# Designing a minibinder for a dienelactone hydrolase domain protein

We start with a 94-residue minibinder that lays its first helix across the target and pairs its first strand with a target strand. The target is a dienelactone hydrolase domain-containing protein from Autobranchia.

Target sequence: MKKFTTMSGEKVTIKSENPKGDLPCIVFDELLAESDKGLVVIQEWWGMNKQIKEEAHDIGKMGNFVTIVPDLYRGKIATDHEEAGHLMSNLDWPGAVKDIRATILHLKSMGCKKVGSLGL

Starting design: SPRRKLLKLIADTMSELMDLSKKKKKLSPEELAELIMKAYRKLKKHGVALLIIDFSDDDDDDDDDNEELFIVKGNKVFIIDKNGNITKIIEFKQ

Co-folded model of the target and the binder:
């Protein structure tokens, strides 16, 4: 089956130990057959917006990564600095670490053997 | 564009770092932290705020008691175990 959603990625939901529940993610797995490298691309304080998804896609193509963007705010996206600051200040860091670990493990389950994460 | 050049630098730097991390058993945690810090310092000049690397054993089928995350903040590398506890902090001077 040919993959065709290269611009928007594939929506997946993964289990996380974060008490906030399941973690929505966008995966760009175009390079999975050709690479064992996975990269978790962490959202900025705005949330999982169009820009971070496009950047994750581009990074994957440029570096031959399978990339994933975890939606740490679980659907919320800030549209101004006050809202962004509020969402960021309310982020439960221990929970976010659990989310990041869950996304790393998901990349490994897809076949990635070398996994990293970065935040822009 | 300037943004795409930044993304290319990020991609190349992370790819190189991941290749080096495959040699984890040959490097001490301090040596790995140094490589990660060097990569982070290269990238932070261009706006990268956080770098996290998973150095879990990739050959362990069911043995995961050595799963570790390396998190860079400022001039420190924090090593986090699978339970989320900080087990080591390595500080670098710059």
């Amino acid at each position: 089956m040919k993959k065709f959603t290269t611009m928007s990625g594939e929506k997946v939901t993964i289990k996380s130990e974060n008490p906030k529940g399941d973690l929505p993610c966008i995966v760009f797995d175009e390079l999975l057959a050709e690479s064992d490298k996975g990269l978790v691309v962490i959202q900025e304080w705005w949330g999982m917006n169009k820009q971070i998804k496009e950047e994750a896609h581009d990074i994957g193509k440029m570096g031959n990564f399978v990339t994933i963007v975890p939606d740490l705010y679980r659907g919320k996206i800030a549209t101004d600095h006050e809202e962004a600051g509020h969402l960021m200040s309310n982020l439960d860091w221990p929970g976010a670490v659990k989310d990041i670990r869950a996304t790393i493990l998901h990349l490994k389950s897809m076949g990635c053997k070398k996994v990293g994460s970065l935040g822009l | 564009s300037p943004r795409r050049k930044l993304l290319k630098l990020i991609a190349d730097t992370m790819s190189e770092l991941m290749d080096l991390s495959k040699k984890k058993k040959k490097l001490s945690p301090e040596e790995l932290a140094e490589l990660i810090m060097k990569a982070y310092r290269k990238l932070k000049k261009h706006g990268v705020a956080l770098l996290i690397i998973d150095f879990s054993d990739d050959d362990d089928d069911d043995d995961d008691d050595n799963e570790e995350l390396f998190i860079v903040k400022g001039n420190k590398v924090f090593i986090i175990d699978k339970n989320g506890n900080i087990t080591k902090i390595i500080e670098f001077k710059q």

Every structure and outcome here is computed, and none comes from measurement.

The binder's helix runs from a patch around target M62 toward target K37, F65 and K114, while its strand makes backbone hydrogen bonds with target V115, S117 and G119. All substitutions are in the binder. We compare each variant with the reference, the best design so far, and carry its substitutions forward only if it improves on that design.

1. We change M to Q at position 18 and S to Y at position 56. M18 rests against target K37, L39, F65 and K114, while S56 grazes target K108. The pair is predicted to be harmful. Q18 hydrogen-bonds to the backbone of target G38 but leaves K37 and L39, and Y56 reaches target K108, K113 and K114. The new contacts may not repay the loss of methionine's nonpolar packing.

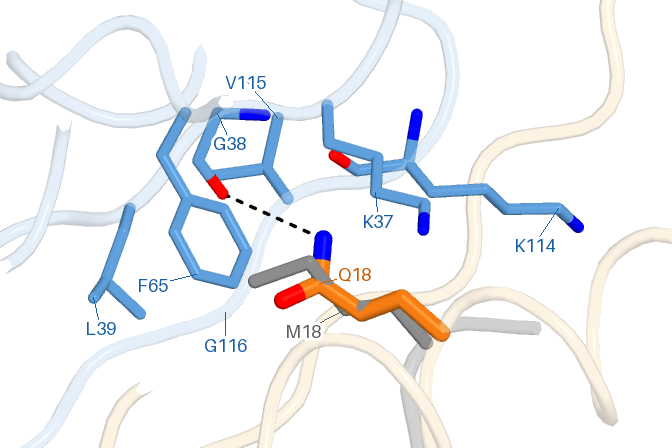
M to Q at position 18 near target K37, G38, L39, F65 and K114, with the old side chain gray, the new one orange and target residues blue. Throughout, dashed lines are the polar contacts of just the one model drawn; a bond that most other predictions lack is treated as absent in the text.

2. Next come L to Y at position 7 and I to T at position 52. L7 lies on target helix residues E55, D58, I59 and M62; I52 touches target I100 and pairs with S117. These substitutions are expected to help, and the variant becomes the reference. Y7 covers the same patch, while T52 trades target I100 for extra hydrogen bonding to S117. Both hydroxyl-bearing side chains plausibly suit their partly polar surroundings, but we cannot separate their contributions.

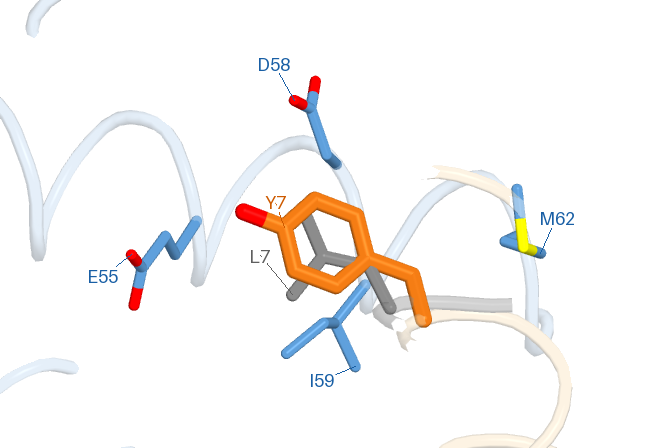
L to Y at position 7, beside target E55, D58, I59 and M62.

3. Now take S to A at position 15 and D to L at position 54. S15 hydrogen-bonds to target K37 and touches F65; D54 pairs with target V115, touches I104 and forms a salt bridge with K108. The change is expected to hurt. Packing and strand pairing persist at these positions, so the likely cost is losing the polar bonds to the target lysines.

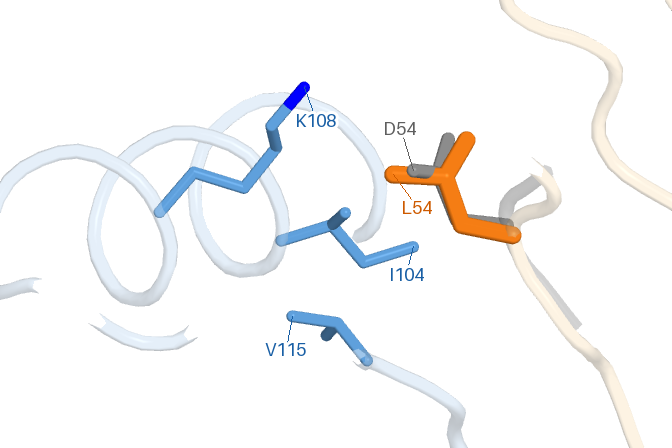
D to L at position 54, with target I104, K108 and V115.

4. At those same partners of target K37 and K108, we try S to V at position 15 and D to E at position 54. This is also predicted to be harmful. E54 keeps the salt bridge but leaves target I104, and target K37 loses its bonds to binder positions 15 and 19. Preserving charge alone seems insufficient.

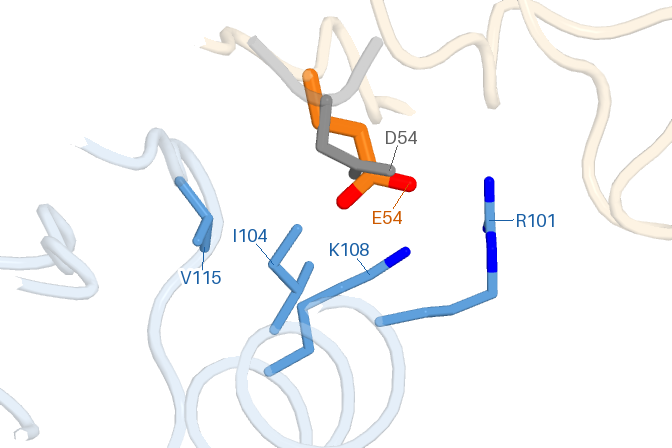
D to E at position 54, with target R101, I104, K108 and V115.

5. This variant has D to W at position 19 and L to N at position 51. D19 forms salt bridges with target K37 and K114, whereas L51 only brushes target S117. Together they are expected to hurt. W19 finds no lasting contact, and N51 merely skims target G119. The lost charge pairing may matter, as may asparagine's low preference for strands.

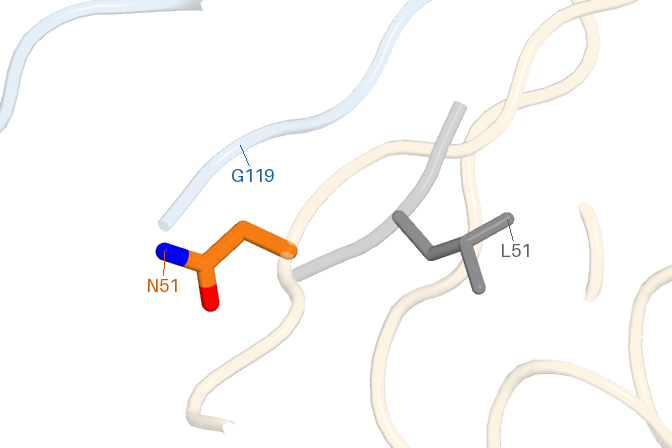
L to N at position 51 near target G119, with the old binder laid onto the new pose.

6. Consider E to D at position 67 and T to V at position 87. E67, in a loop, forms a salt bridge with target R101; T87 has no stable target partner. The pair is predicted to be harmless, with no gain, so the reference stays. The shorter D67 loses the bridge and V87 remains off the interface, suggesting that this bridge is dispensable.

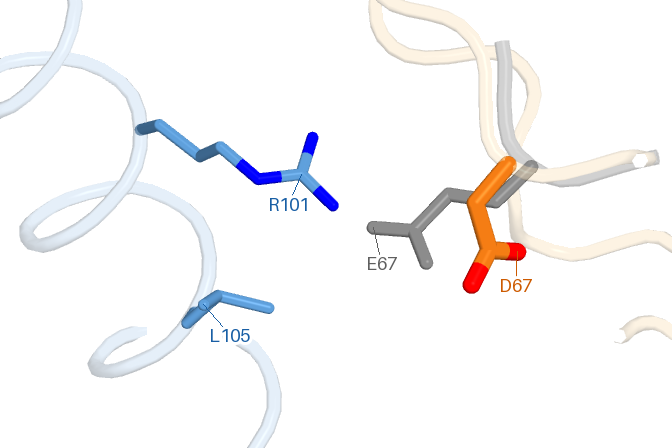
E to D at position 67, near target R101 and L105.

7. We change K to F at position 8 and L to M at position 51, where the old residues lightly touch target M62 and S117, respectively. The predicted effect is harmful. F8 settles against target M62, and M51 stays peripheral. The contacts do not explain the decline.

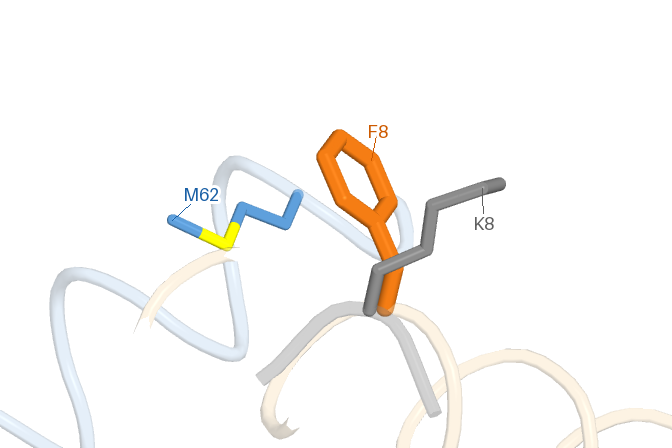
K to F at position 8, beside target M62.

8. Here we have S to D at position 21 and K to D at position 82. S21 grazes target K114, and K82 has a backbone hydrogen bond with target R101. The substitutions are predicted to be harmless but bring no advantage. Neither aspartate forms a salt bridge, so simply placing an acid near a basic residue appears to achieve little.

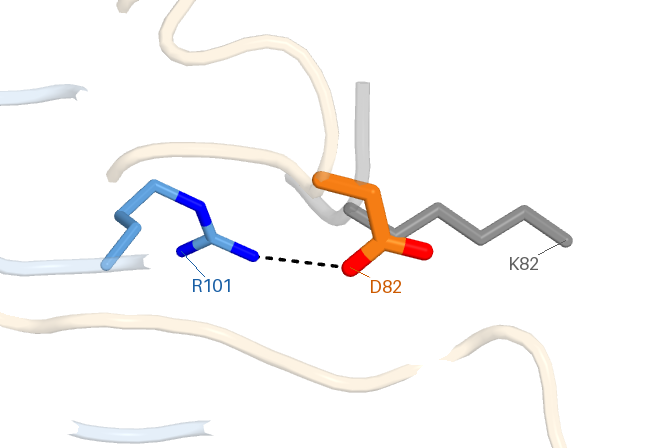
K to D at position 82, near target R101.

9. Next are A to Y at position 11 and S to K at position 56. A11 sits just within reach of target I59, M62, G63 and F65, and S56 brushes target K108. This variant is expected to hurt. Y11 presses on target M62, G63 and F65, but binder M14 and M18 lose some packing, and K56 holds no contact. The ring may displace the helix, or target K108 may repel the lysine.

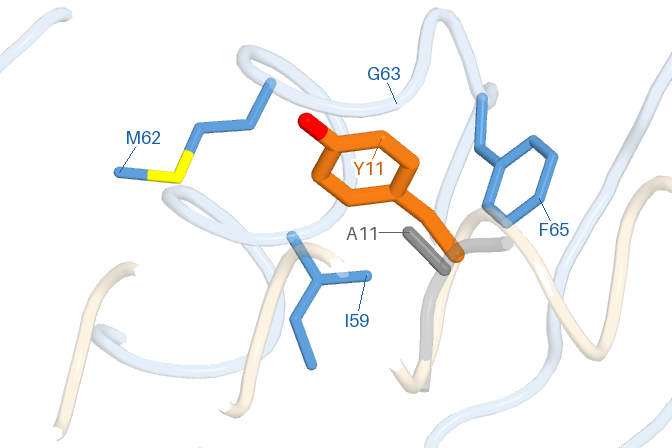
A to Y at position 11, among target I59, M62, G63 and F65.

10. Within the strand, we try L to F at position 50 and L to I at position 51. L50 touches target I42 and W93 and pairs with G119; L51 skims target S117. The prediction is a harmless change, and the reference stands. F50 keeps target I42 and exchanges W93 for packing against I100 and G119, while I51 stays marginal. This may be an even trade of nonpolar contacts.

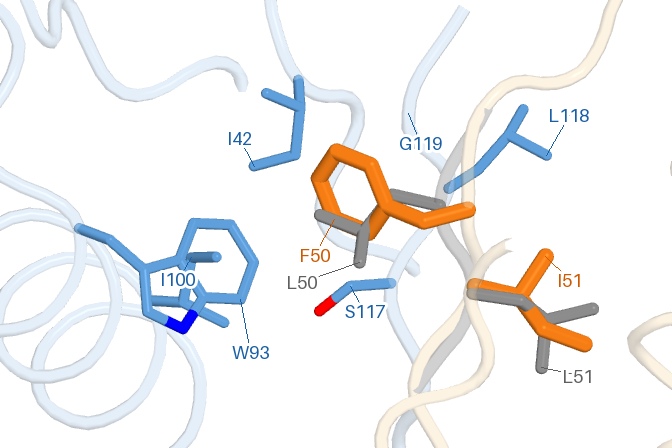
L to F at position 50 and L to I at position 51, with target I42, W93, I100 and S117 through G119.

11. Now come T to V at position 52 and E to R at position 67. T52 hydrogen-bonds with target S117, and E67 pairs with the charge of target R101. The combination is predicted to be harmful. V52 retains backbone bonding but has no hydroxyl, R67 bonds to target R101 only through backbone, and binder D54 loses its pairing with target V115. A loosened strand or the charge reversal could be responsible.

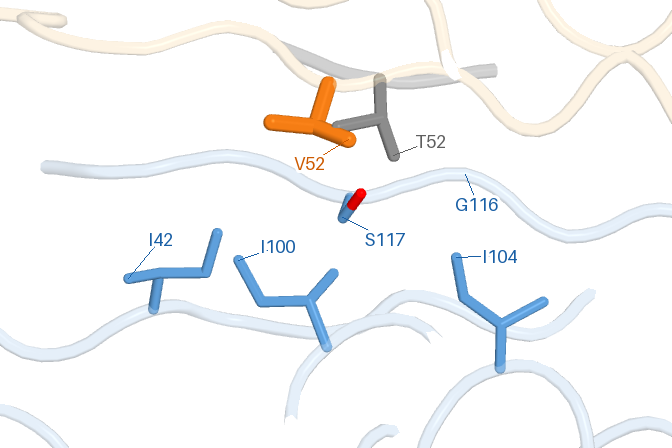
T to V at position 52, with target I42, I100, I104 and S117.

12. Take L to T at position 51 and N to E at position 83. The old residues make only glancing contact with target S117 and R101, respectively. These substitutions are expected to hurt. Both new residues remain marginal, but binder E67 loses its salt bridge, and binder M14 and L69 lose packing. The cost may therefore be indirect.

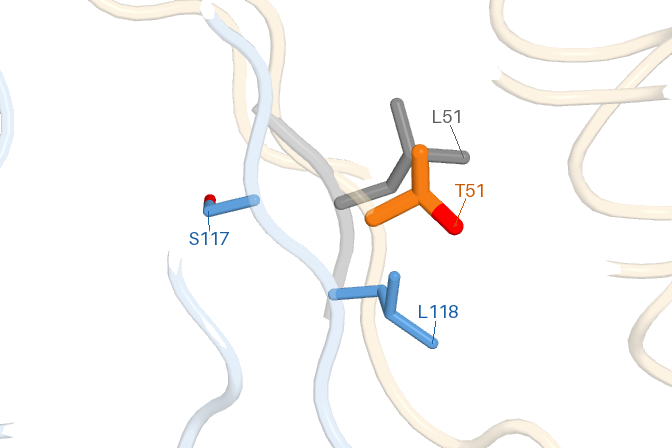
L to T at position 51, beside target S117 and L118.

13. We combine L to W at position 43 with E to D at position 67. L43, in the second helix, just reaches target L118, while E67 bridges to target R101. This is predicted to be very harmful. W43 now lies against target L118, but binder V48 loses that contact, and binder M14 and S15 lose packing too. Since D67 is tolerated in variant 6, crowding by tryptophan is the likelier cause.

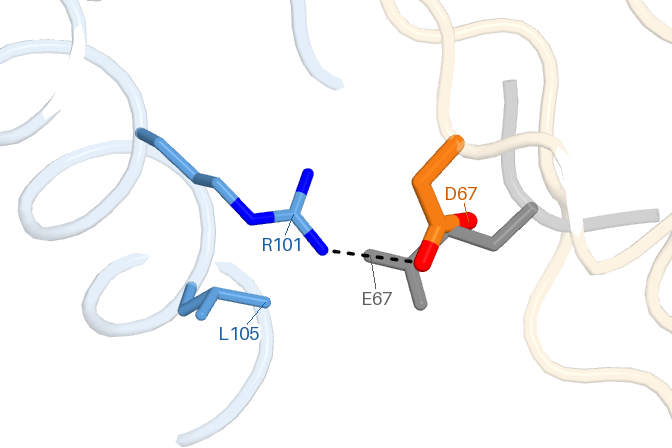
E to D at position 67, with target R101 and L105.

14. On the first helix, we make M to T at position 18 and D to Y at position 19. M18 spans target K37, L39, F65, K114 and V115; D19 pairs with target K37 and K114. The variant is expected to hurt badly. T18 retains only target K114, and Y19 has no steady partner. Removing packing and salt bridges together probably unseats this part of the helix.

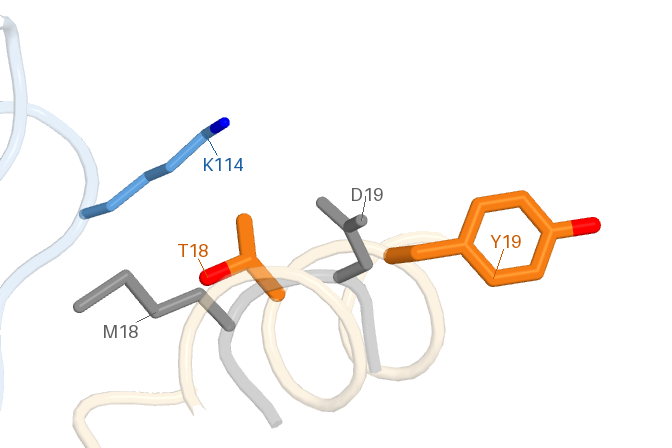
M to T at position 18 and D to Y at position 19 near target K114, with the old binder laid onto the new pose.

15. Consider K to D at position 22 and L to F at position 50. K22 sits near the positive charge of target K114, and L50 contacts target I42, W93 and G119. The pair is predicted to be helpful and gives us a new reference. D22 forms a salt bridge with target K114, while F50 rests on target I42, I100 and G119. Because F50 also appears in the neutral variant 10, turning repulsion into attraction is the likelier explanation, though D22 is not tested alone.

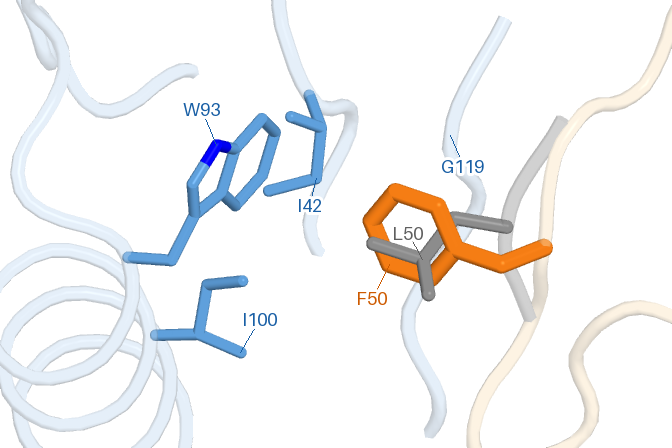
L to F at position 50, among target I42, W93, I100 and G119.

16. Here we try R to V at position 4 and S to R at position 56. R4 leans on target M62, and S56 grazes target K108. Predicted to be harmless but no better, this variant is set aside. V4 still touches target M62, suggesting that arginine is not essential there. R56 approaches the like charge of target K108 without an evident net cost.

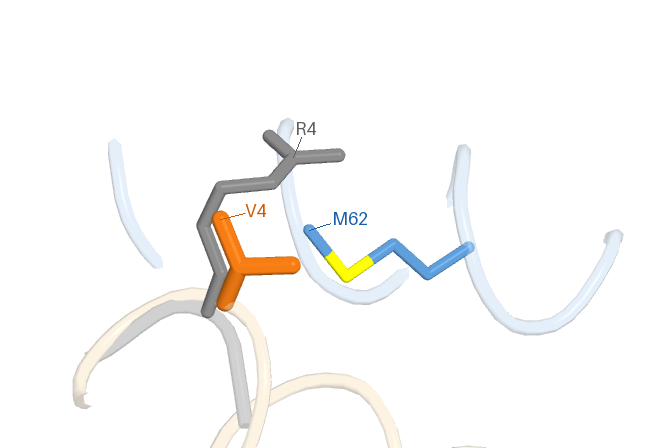
R to V at position 4, beside target M62.

17. We pair M to Q at position 18 with T to L at position 52. M18 covers the patch around target L39 and F65, and T52 hydrogen-bonds with target S117. The change is expected to hurt. Q18 bonds to the backbone of target G38 but leaves K37, L39 and F65; L52 keeps the strand pairing without the extra hydrogen bonds. Each site seems to receive less suitable chemistry, echoing variants 1 and 11.

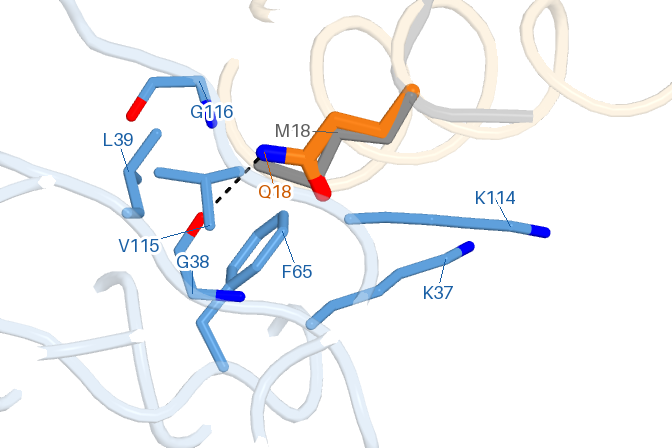
M to Q at position 18, with target K37 through L39, F65 and K114 through G116.

The best design overall is variant 15, which carries L to Y at position 7, K to D at position 22, L to F at position 50 and I to T at position 52. It is predicted to be far better than the start, and its interface, where binder Y7 also hydrogen-bonds to target E55, is modelled with confidence.

Final design: SPRRKLYKLIADTMSELMDLSDKKKKLSPEELAELIMKAYRKLKKHGVAFLTIDFSDDDDDDDDDNEELFIVKGNKVFIIDKNGNITKIIEFKQ

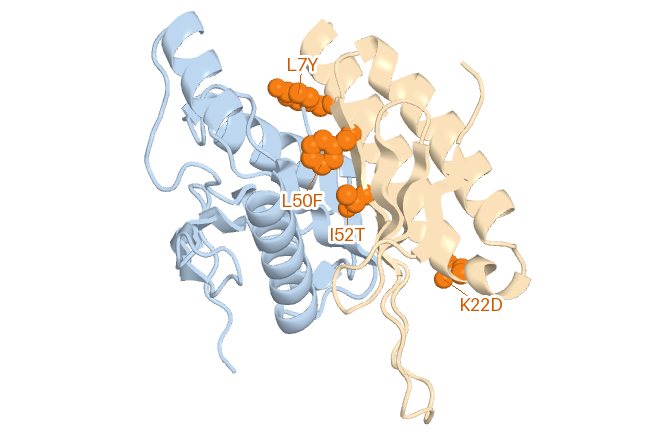
The final complex, with the target pale blue, the binder pale orange and side chains that differ from the start as orange spheres.

So what does this target want? The substitutions come in pairs, so preferences at single positions are inferences. The predictions favor a binder strand paired along target V115 to G119, with leucine or phenylalanine at position 50, threonine at 52 for target S117, and aspartate at 54 for target K108. On the binder's helix, they favor tyrosine at 7, serine at 15, methionine at 18 against target L39 and F65, and aspartates at 19 and 22 facing the lysine patch of target K37 and K114.

Binder positions 4, 21, 82 and 87 look more forgiving. The predictions argue against bulky aromatics at 11, 19 and 43, polar replacements at 18, and nonpolar replacements that remove the side-chain hydrogen bonds or salt bridge at 15, 52 and 54.